Biochemist: The target is a MaoC-like domain-containing protein from Actinomycetes. The site mixes strands, helices and loops, with aromatic side chains among acidic and basic ones. How does a minibinder cover the greasy parts while satisfying the polar groups around them?

The target sequence is: MTYAAAPGASTRTPEFEVNAPVPPFVRPAGLEAWNRYAAVNDEFVGIHMDDEAGQAAGYPGAIGMGNLVWGWLHCMVEDWLGDRGRLEHLECRFRVPALKGDEITCGGVVSGREVRADGTTVLELDLWAEKQTGERLTSAKGRVELSG

The starting binder is: KRFTVDAIFRGPRGELARVQLIIDLDAGESTLLLDRLSYEPLTYLEKDVPAEPDDPDDDDNLRVRIRLFEDRRINKRFFTRSFLNGEEIPDPGN

Predicted structure:
Amino acid sequence: MTYAAAPGASTRTPEFEVNAPVPPFVRPAGLEAWNRYAAVNDEFVGIHMDDEAGQAAGYPGAIGMGNLVWGWLHCMVEDWLGDRGRLEHLECRFRVPALKGDEITCGGVVSGREVRADGTTVLELDLWAEKQTGERLTSAKGRVELSG
Amino acid sequence: KRFTVDAIFRGPRGELARVQLIIDLDAGESTLLLDRLSYEPLTYLEKDVPAEPDDPDDDDNLRVRIRLFEDRRINKRFFTRSFLNGEEIPDPGN
């Protein structure tokens, strides 16, 4: 049975339905990424750049920034959306730092979908970042406003 | 000890955003929230704001410098530096 939508009506897209996955976003953790982050953000902090500083703080060596992983979650969502929406809200909880050599996979799933009174479609997202071991270092919730 | 930051950022191009941090110093945990209150892309915006203790009898002074900006090659950026009684401490959540 084919649809008979009115002209100009928004067509629902399968990738924006509840339970649809957000395409994964993968980045290596290590000094290359952390040095780039530090230079762009003017954030030269020893525990992120120097193994001895990280060890003095109780880690195996230098550790990644929580805010870098937050940025990667933004990249994941923005790459997925393109011009079709905007990330309205992102809330993150940081638990475990990345170490050199970790491979960080960001993932997500559409956990809710609703239409506001003005006709705007809003998606709720469950998002995460995890190491190659499966250990979750970051959990997050997002909200997206879709374009008309 | 728990502290809360709640700050509004207003930019010259009509940017509007709200940032909340909930910082639990004893647990070493934090929650970071950014609400975009306008559609305008964030420019470079920076504030140094007090964090309010949950316990009104707490005399610790926690201040957080918060920086917002966007870089399309790296992503939208959120940066904090925290100062407990004038001494820098690790970023919340690290």
């Amino acid at each position: 049975m084919t649809y008979a939508a009115a002209p100009g009506a928004s067509t629902r897209t399968p990738e924006f339905e509840v339970n649809a996955p957000v395409p994964p976003f993968v980045r290596p953790a290590g000094l290359e990424a952390w040095n780039r982050y530090a230079a762009v953000n003017d954030e030269f902090v020893g525990i992120h750049m120097d193994d001895e500083a990280g060890q003095a703080a109780g880690y195996p060596g230098a550790i990644g920034m929580g805010n870098l992983v937050w940025g990667w979650l933004h990249c994941m969502v923005e790459d997925w959306l393109g011009d079709r929406g905007r990330l309205e809200h992102l809330e993150c909880r940081f638990r475990v730092p990345a170490l050199k050599g970790d491979e960080i996979t960001c993932g997500g799933v559409v956990s809710g979908r609703e239409v506001r009174a003005d006709g705007t479609t809003v998606l709720e997202l469950d998002l995460w970042a995890e190491k190659q071991t499966g250990e979750r270092l970051t959990s997050a919730k997002g909200r997206v406003e879709l374009s008309g | 000890k728990r502290f809360t930051v709640d700050a509004i950022f207003r930019g010259p191009r009509g940017e509007l955003a709200r940032v909340q941090l909930i910082i639990d110093l004893d647990a070493g945990e934090s929650t970071l929230l950014l609400d975009r209150l306008s559609y305008e892309p964030l420019t470079y915006l920076e504030k140094d704001v007090p964090a309010e203790p949950d316990d009104p009898d707490d005399d610790d002074n926690l201040r957080v410098r918060i920086r917002l900006f966007e870089d399309r090659r790296i992503n939208k950026r959120f940066f904090t530096r925290s100062f407990l009684n004038g001494e820098e401490i690790p970023d919340p959540g690290n």

Structural biologist: We can compare each round of edits with the current lead, the best design so far. Every structure and outcome here is computed, with nothing measured in a lab.

Biochemist: Does N75H+P92L reduce the starting binder's affinity?

Structural biologist: Yes, predicted affinity falls sharply. Binder N75 rests against C75 in a target helix, while P92, in a binder loop, only grazes target F94. The variant has no reliable pose, so I can't describe its contacts or divide the blame.

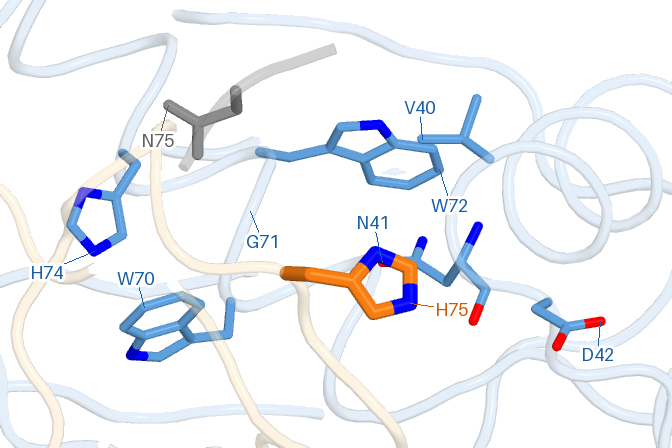
N75H overlaid on the earlier pose near target W70, G71 and H74, with the old side chain gray, the new one orange and target residues blue. Here and below, any dashes link polar atoms that lie close in one sampled model; the text goes by what most predictions agree on, which may be fewer bonds.

Biochemist: Is binding enhanced by N75S alone?

Structural biologist: No, it is predicted to diminish, and the pose is again uncertain. Serine is polar but shorter than asparagine, so it may fail to reach from the binder's sixth strand to target C75. The starting design remains the current lead.

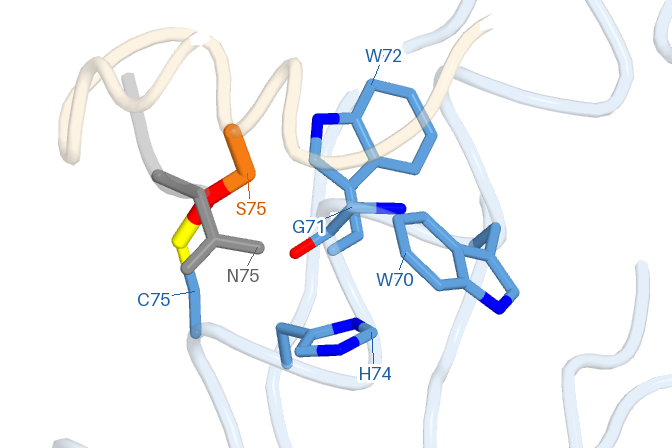
N75S with target W70, H74 and C75.

Biochemist: What is the expected outcome of R36Q+I74Q+D91K?

Structural biologist: Binding is likely to be severely impaired. Beforehand, binder R36 shares a backbone hydrogen bond with target E88, binder I74 leans on target V40, and binder D91 sits near the like charge of target E43. Reversing that charge sounds helpful, but the variant cannot be placed with confidence, and the loss goes unexplained.

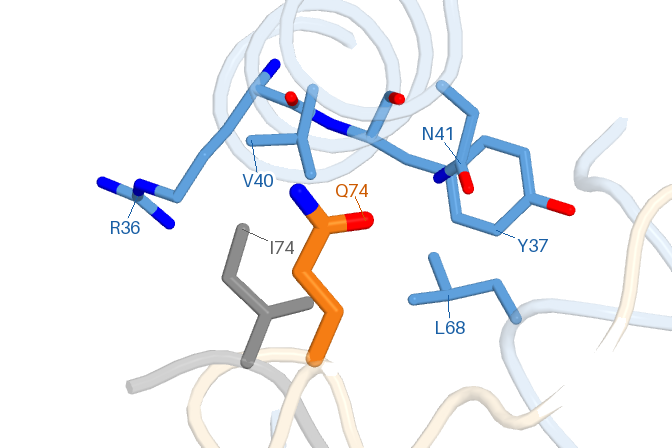
I74Q overlaid on the earlier pose, with target Y37, V40 and N41.

Biochemist: Does Y39K+I74Q reduce affinity?

Structural biologist: No, predicted affinity rises greatly, making this the current lead. In a binder loop, Y39 lies against target R86. Lysine keeps that contact and adds a salt bridge to target E145. Binder Q74 gives up isoleucine's contact with target V40 and just brushes target E78. The salt bridge is a plausible cause, though the edits arrive together and contacts shift elsewhere too.

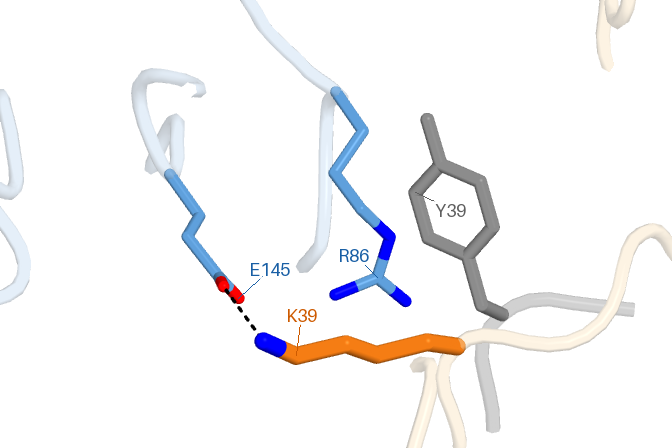
Y39K with target R86 and E145.

Biochemist: Is binding enhanced by E29D+L32F?

Structural biologist: No, modelled binding is essentially unaltered, so neither edit is kept. Both lie in the binder's third strand, which pairs with a target strand. Binder E29 forms a salt bridge with target R95, whereas the shorter aspartate pairs with target R93. Phenylalanine, like leucine, touches target W70 and F94 and keeps the backbone bond to target C92. These look like even trades.

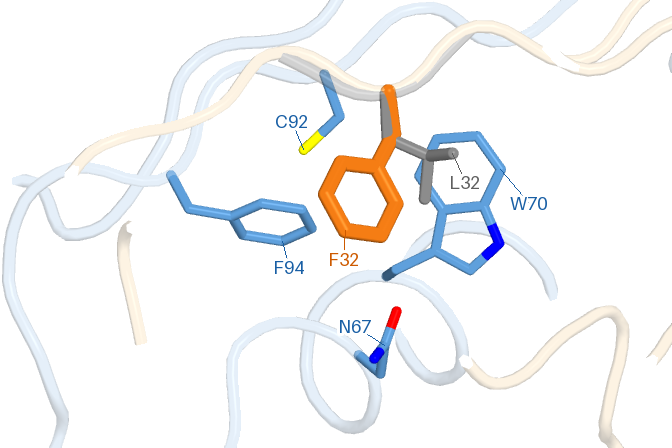
L32F with target W70, C92 and F94.

Biochemist: What should we expect from D35P+N75S?

Structural biologist: Much weaker predicted binding, with no dependable pose. Binder D35 hydrogen-bonds to target H89 and forms a salt bridge with target R143, while binder N75 skims target E78. Proline removes the carboxylate and lacks a backbone NH, so it may disturb the strand. But N75S is unfavorable by itself in the starting design, so proline cannot take all the blame.

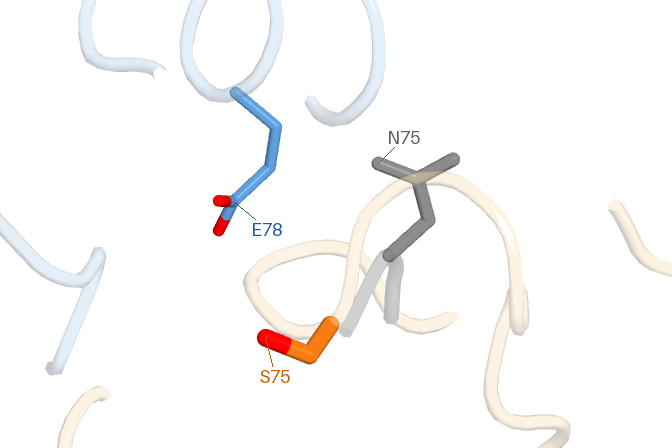
N75S overlaid on the earlier pose, with target E78.

Biochemist: Does L33T reduce affinity?

Structural biologist: No, computed affinity increases, and this becomes the current lead. Binder L33 lies across target H89 and E91, and threonine retains only the E91 contact. Nearby, binder T31 regains contact with target E91, and binder R77 gains a salt bridge to target E78. Threonine favors strand geometry and may suit these polar neighbors better than leucine does.

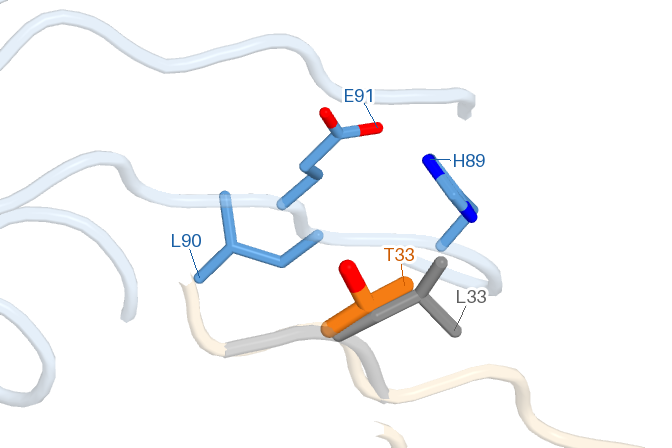
L33T with target H89, L90 and E91.

Biochemist: Is binding enhanced by R36H?

Structural biologist: Yes, it is enhanced in the prediction, and the edit is carried forward. At the end of the binder's third strand, R36 sits near another positive charge, target R86. Histidine hydrogen-bonds to that arginine while preserving the packing and backbone bond with target E88. Being mostly neutral, it probably replaces a repulsion with an attraction.

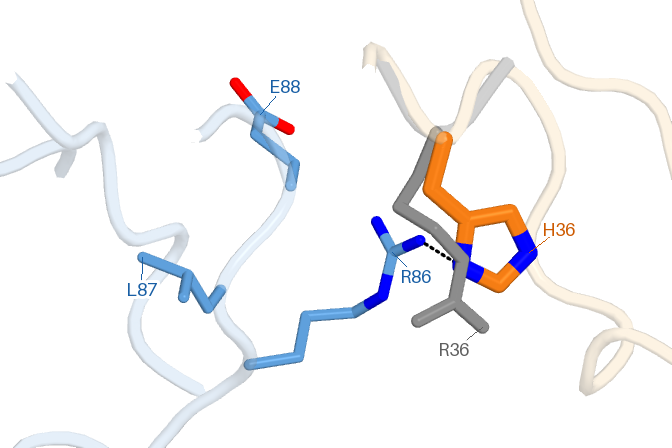
R36H with target R86, L87 and E88.

Biochemist: How is E29Y+S38Q expected to compare with the current lead?

Structural biologist: Its predicted binding is far poorer. Binder E29 lies along target R95, but tyrosine settles on target R93. In the binder's loop, S38 makes a backbone hydrogen bond to target R86, which glutamine hardly contacts. Binder K76 also loses its backbone bonds to target W70 and H74. Either edit, or both, could be responsible.

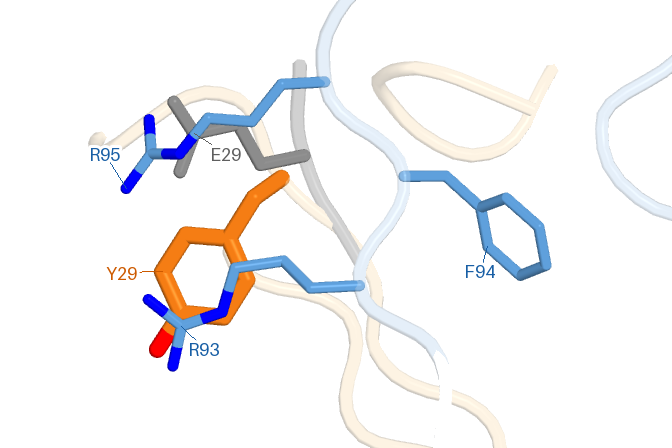
E29Y with target R93, F94 and R95.

Biochemist: Does K39E reduce affinity?

Structural biologist: Yes, modelled affinity decreases. Binder K39 pairs with target E145 while tolerating the like charge of target R86. Glutamate reverses the arrangement, bridging to R86 but sitting near E145. Binder K76 also loses hydrogen bonds to the target. I infer that the two salt bridges are not interchangeable, and lysine stays.

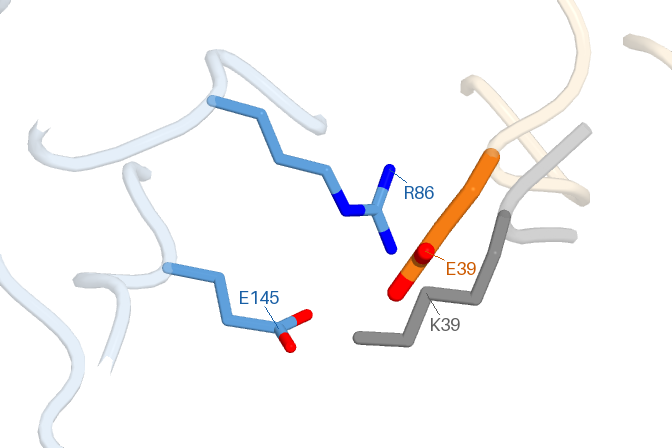
K39E with target R86 and E145.

Biochemist: Is binding enhanced by D35N+K76Q?

Structural biologist: No, it is expected to diminish. Binder N35 keeps aspartate's contacts with target H89 but, being neutral, loses the salt bridge to target R143. In the sixth strand, binder K76 engages target W70, H74 and the L87 backbone, whereas glutamine turns to target Y37 and N41. Either lost charge could matter, and this round cannot separate them.

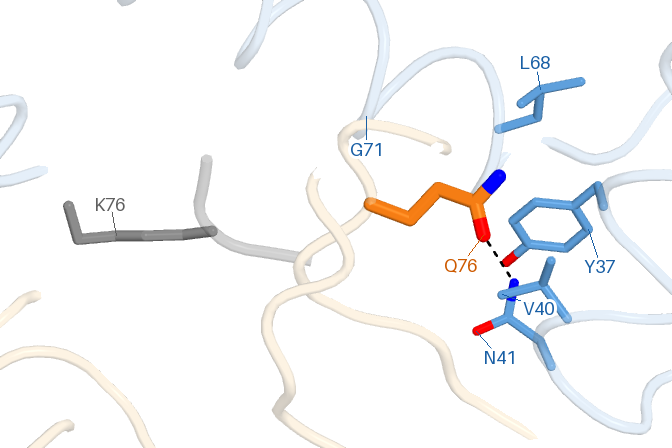
K76Q with target Y37, V40 and N41, the old binder overlaid on the new pose.

Biochemist: What is the expected outcome of Q74H?

Structural biologist: Binding is likely impaired relative to the current lead. Binder Q74 lightly touches target H74 and E78, and the new histidine finds no consistent partner. Neighboring binder N75 loses its packing against target H74, though binder K76 gains a salt bridge to target E78. These mixed changes don't clearly explain the decline.

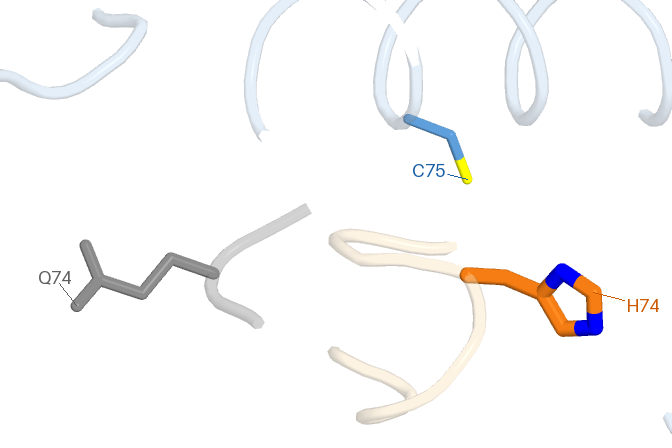
Binder Q74H with target C75, the old binder overlaid on the new pose.

Biochemist: Does T31Y reduce affinity?

Structural biologist: Yes, affinity is predicted to drop. In the third strand, binder T31 touches target E91. Tyrosine hydrogen-bonds to that residue and also spreads over target C92 and R93. Meanwhile, binder N75 and K76 lose contacts with the target helix. Perhaps the bulky ring shifts how the binder sits, so that extra local contact carries a cost elsewhere.

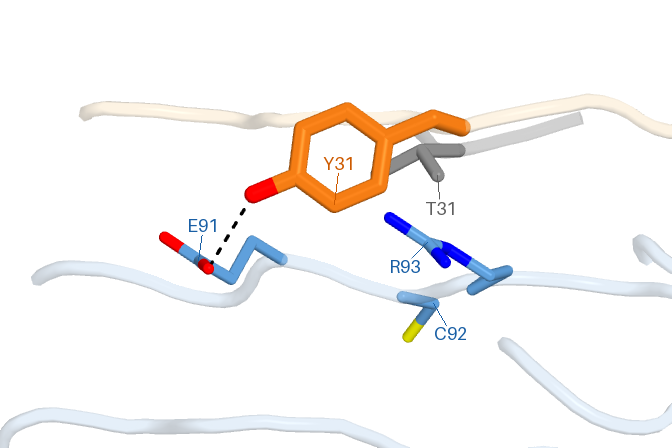
T31Y with target E91, C92 and R93.

Biochemist: Is binding enhanced by S30A?

Structural biologist: No, computed binding is diminished. Binder S30 shares a backbone hydrogen bond with target F94, and alanine keeps it, so the local contacts offer no explanation. Binder N75 and K76 again lose contacts with the target helix, but how that follows from removing a hydroxyl is unclear.

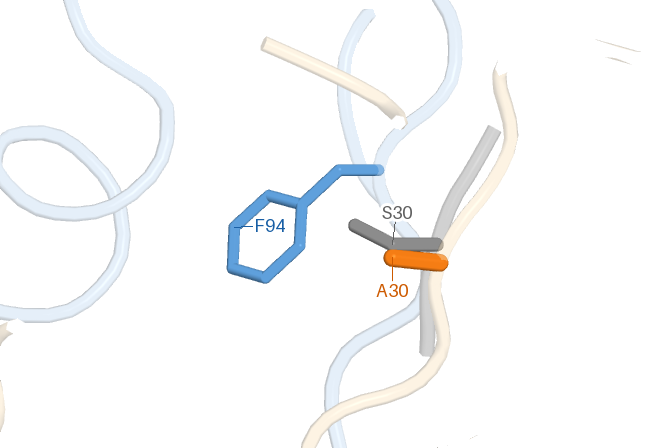
S30A with target F94.

Biochemist: What should we expect from Q74G+F78I+D91A?

Structural biologist: Binding is predicted to improve, and this becomes the current lead. Binder G74, like glutamine, only grazes target H74 and E78. Binder I78 takes over phenylalanine's contact with target W70, so an aliphatic side chain can serve there. Binder D91 brushes target N67, while alanine has no lasting contact. Elsewhere, binder R81 gains a salt bridge to target D42, and binder E88 meets target V45. The smaller side chains may let the binder settle against that target loop, but no single edit can be credited.

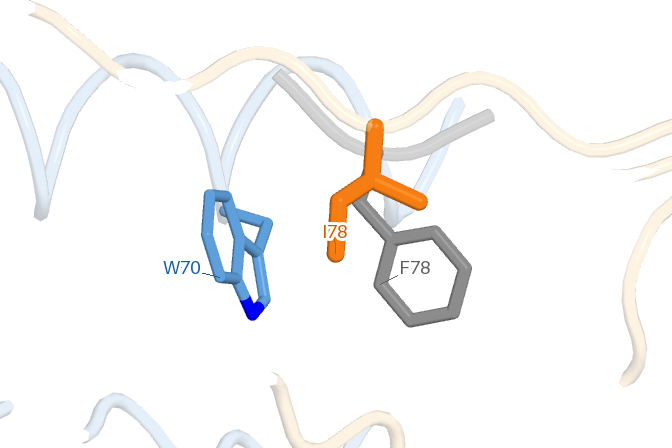
F78I with target W70.

Biochemist: Does G93R reduce affinity?

Structural biologist: No, predicted affinity seems steady, and the edit is not kept. Near the binder's C terminus, G93 makes only glancing contact with target residues F94 through P97. Arginine lies against target F94, R95 and P97 and hydrogen-bonds to the backbone of target G64. However, binder E29 loses its contact with target R95. That loss, or the cost of ordering a flexible side chain, may offset the gains.

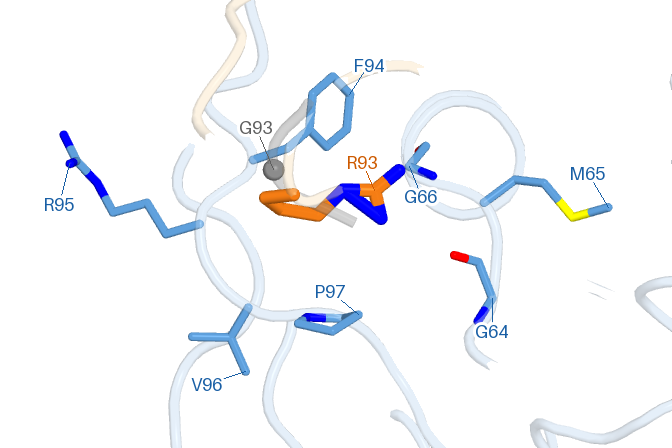
G93R with target G64, F94, R95 and P97.

Biochemist: Which design comes out best overall?

Structural biologist: The one carrying L33T+R36H+Y39K+I74G+F78I+D91A relative to the start, with position 74 passing through glutamine. Its predicted binding is far better than the starting design's, and its interface is modelled with confidence.

Its sequence is: KRFTVDAIFRGPRGELARVQLIIDLDAGESTLTLDHLSKEPLTYLEKDVPAEPDDPDDDDNLRVRIRLFEDRRGNKRIFTRSFLNGEEIPAPGN

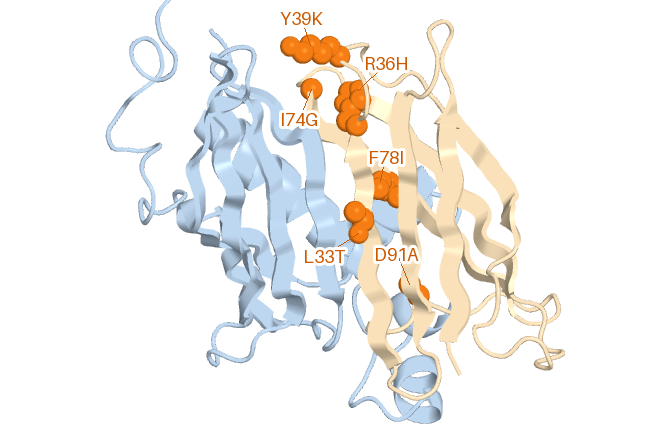
The whole final complex, with the target pale blue, the binder pale orange and side chains that differ from the start as orange spheres.

Biochemist: So what does this target want from a binder?

Structural biologist: The predictions favor a paired strand, with binder S30, L32, L34 and H36 bonding backbone to backbone with target F94, C92, L90 and E88, respectively. Hydrophobic side chains at binder positions 32, 34 and 78 cover target W70, while threonines at 31 and 33 suit target E91.

Around that core, they favor matched polar partners: binder D35 for target H89 and R143, binder H36 for target R86, and binder K39 for target E145. Binder N75 and K76 meet the helix around target H74. Binder F79 covers target Y37 and V40, and binder R81 pairs with target D42, though no round varies those two.

The predictions argue against tyrosine at binder position 31, alanine at 30, arginine at 36, glutamate at 39, histidine at 74 and serine at 75. Proline in the pairing strand, and losing the charges at 35 and 76, also look unfavorable, though only from combined edits. Overall, they favor modest side chains and well-placed charges that let the binder meet the target's strand and helices together.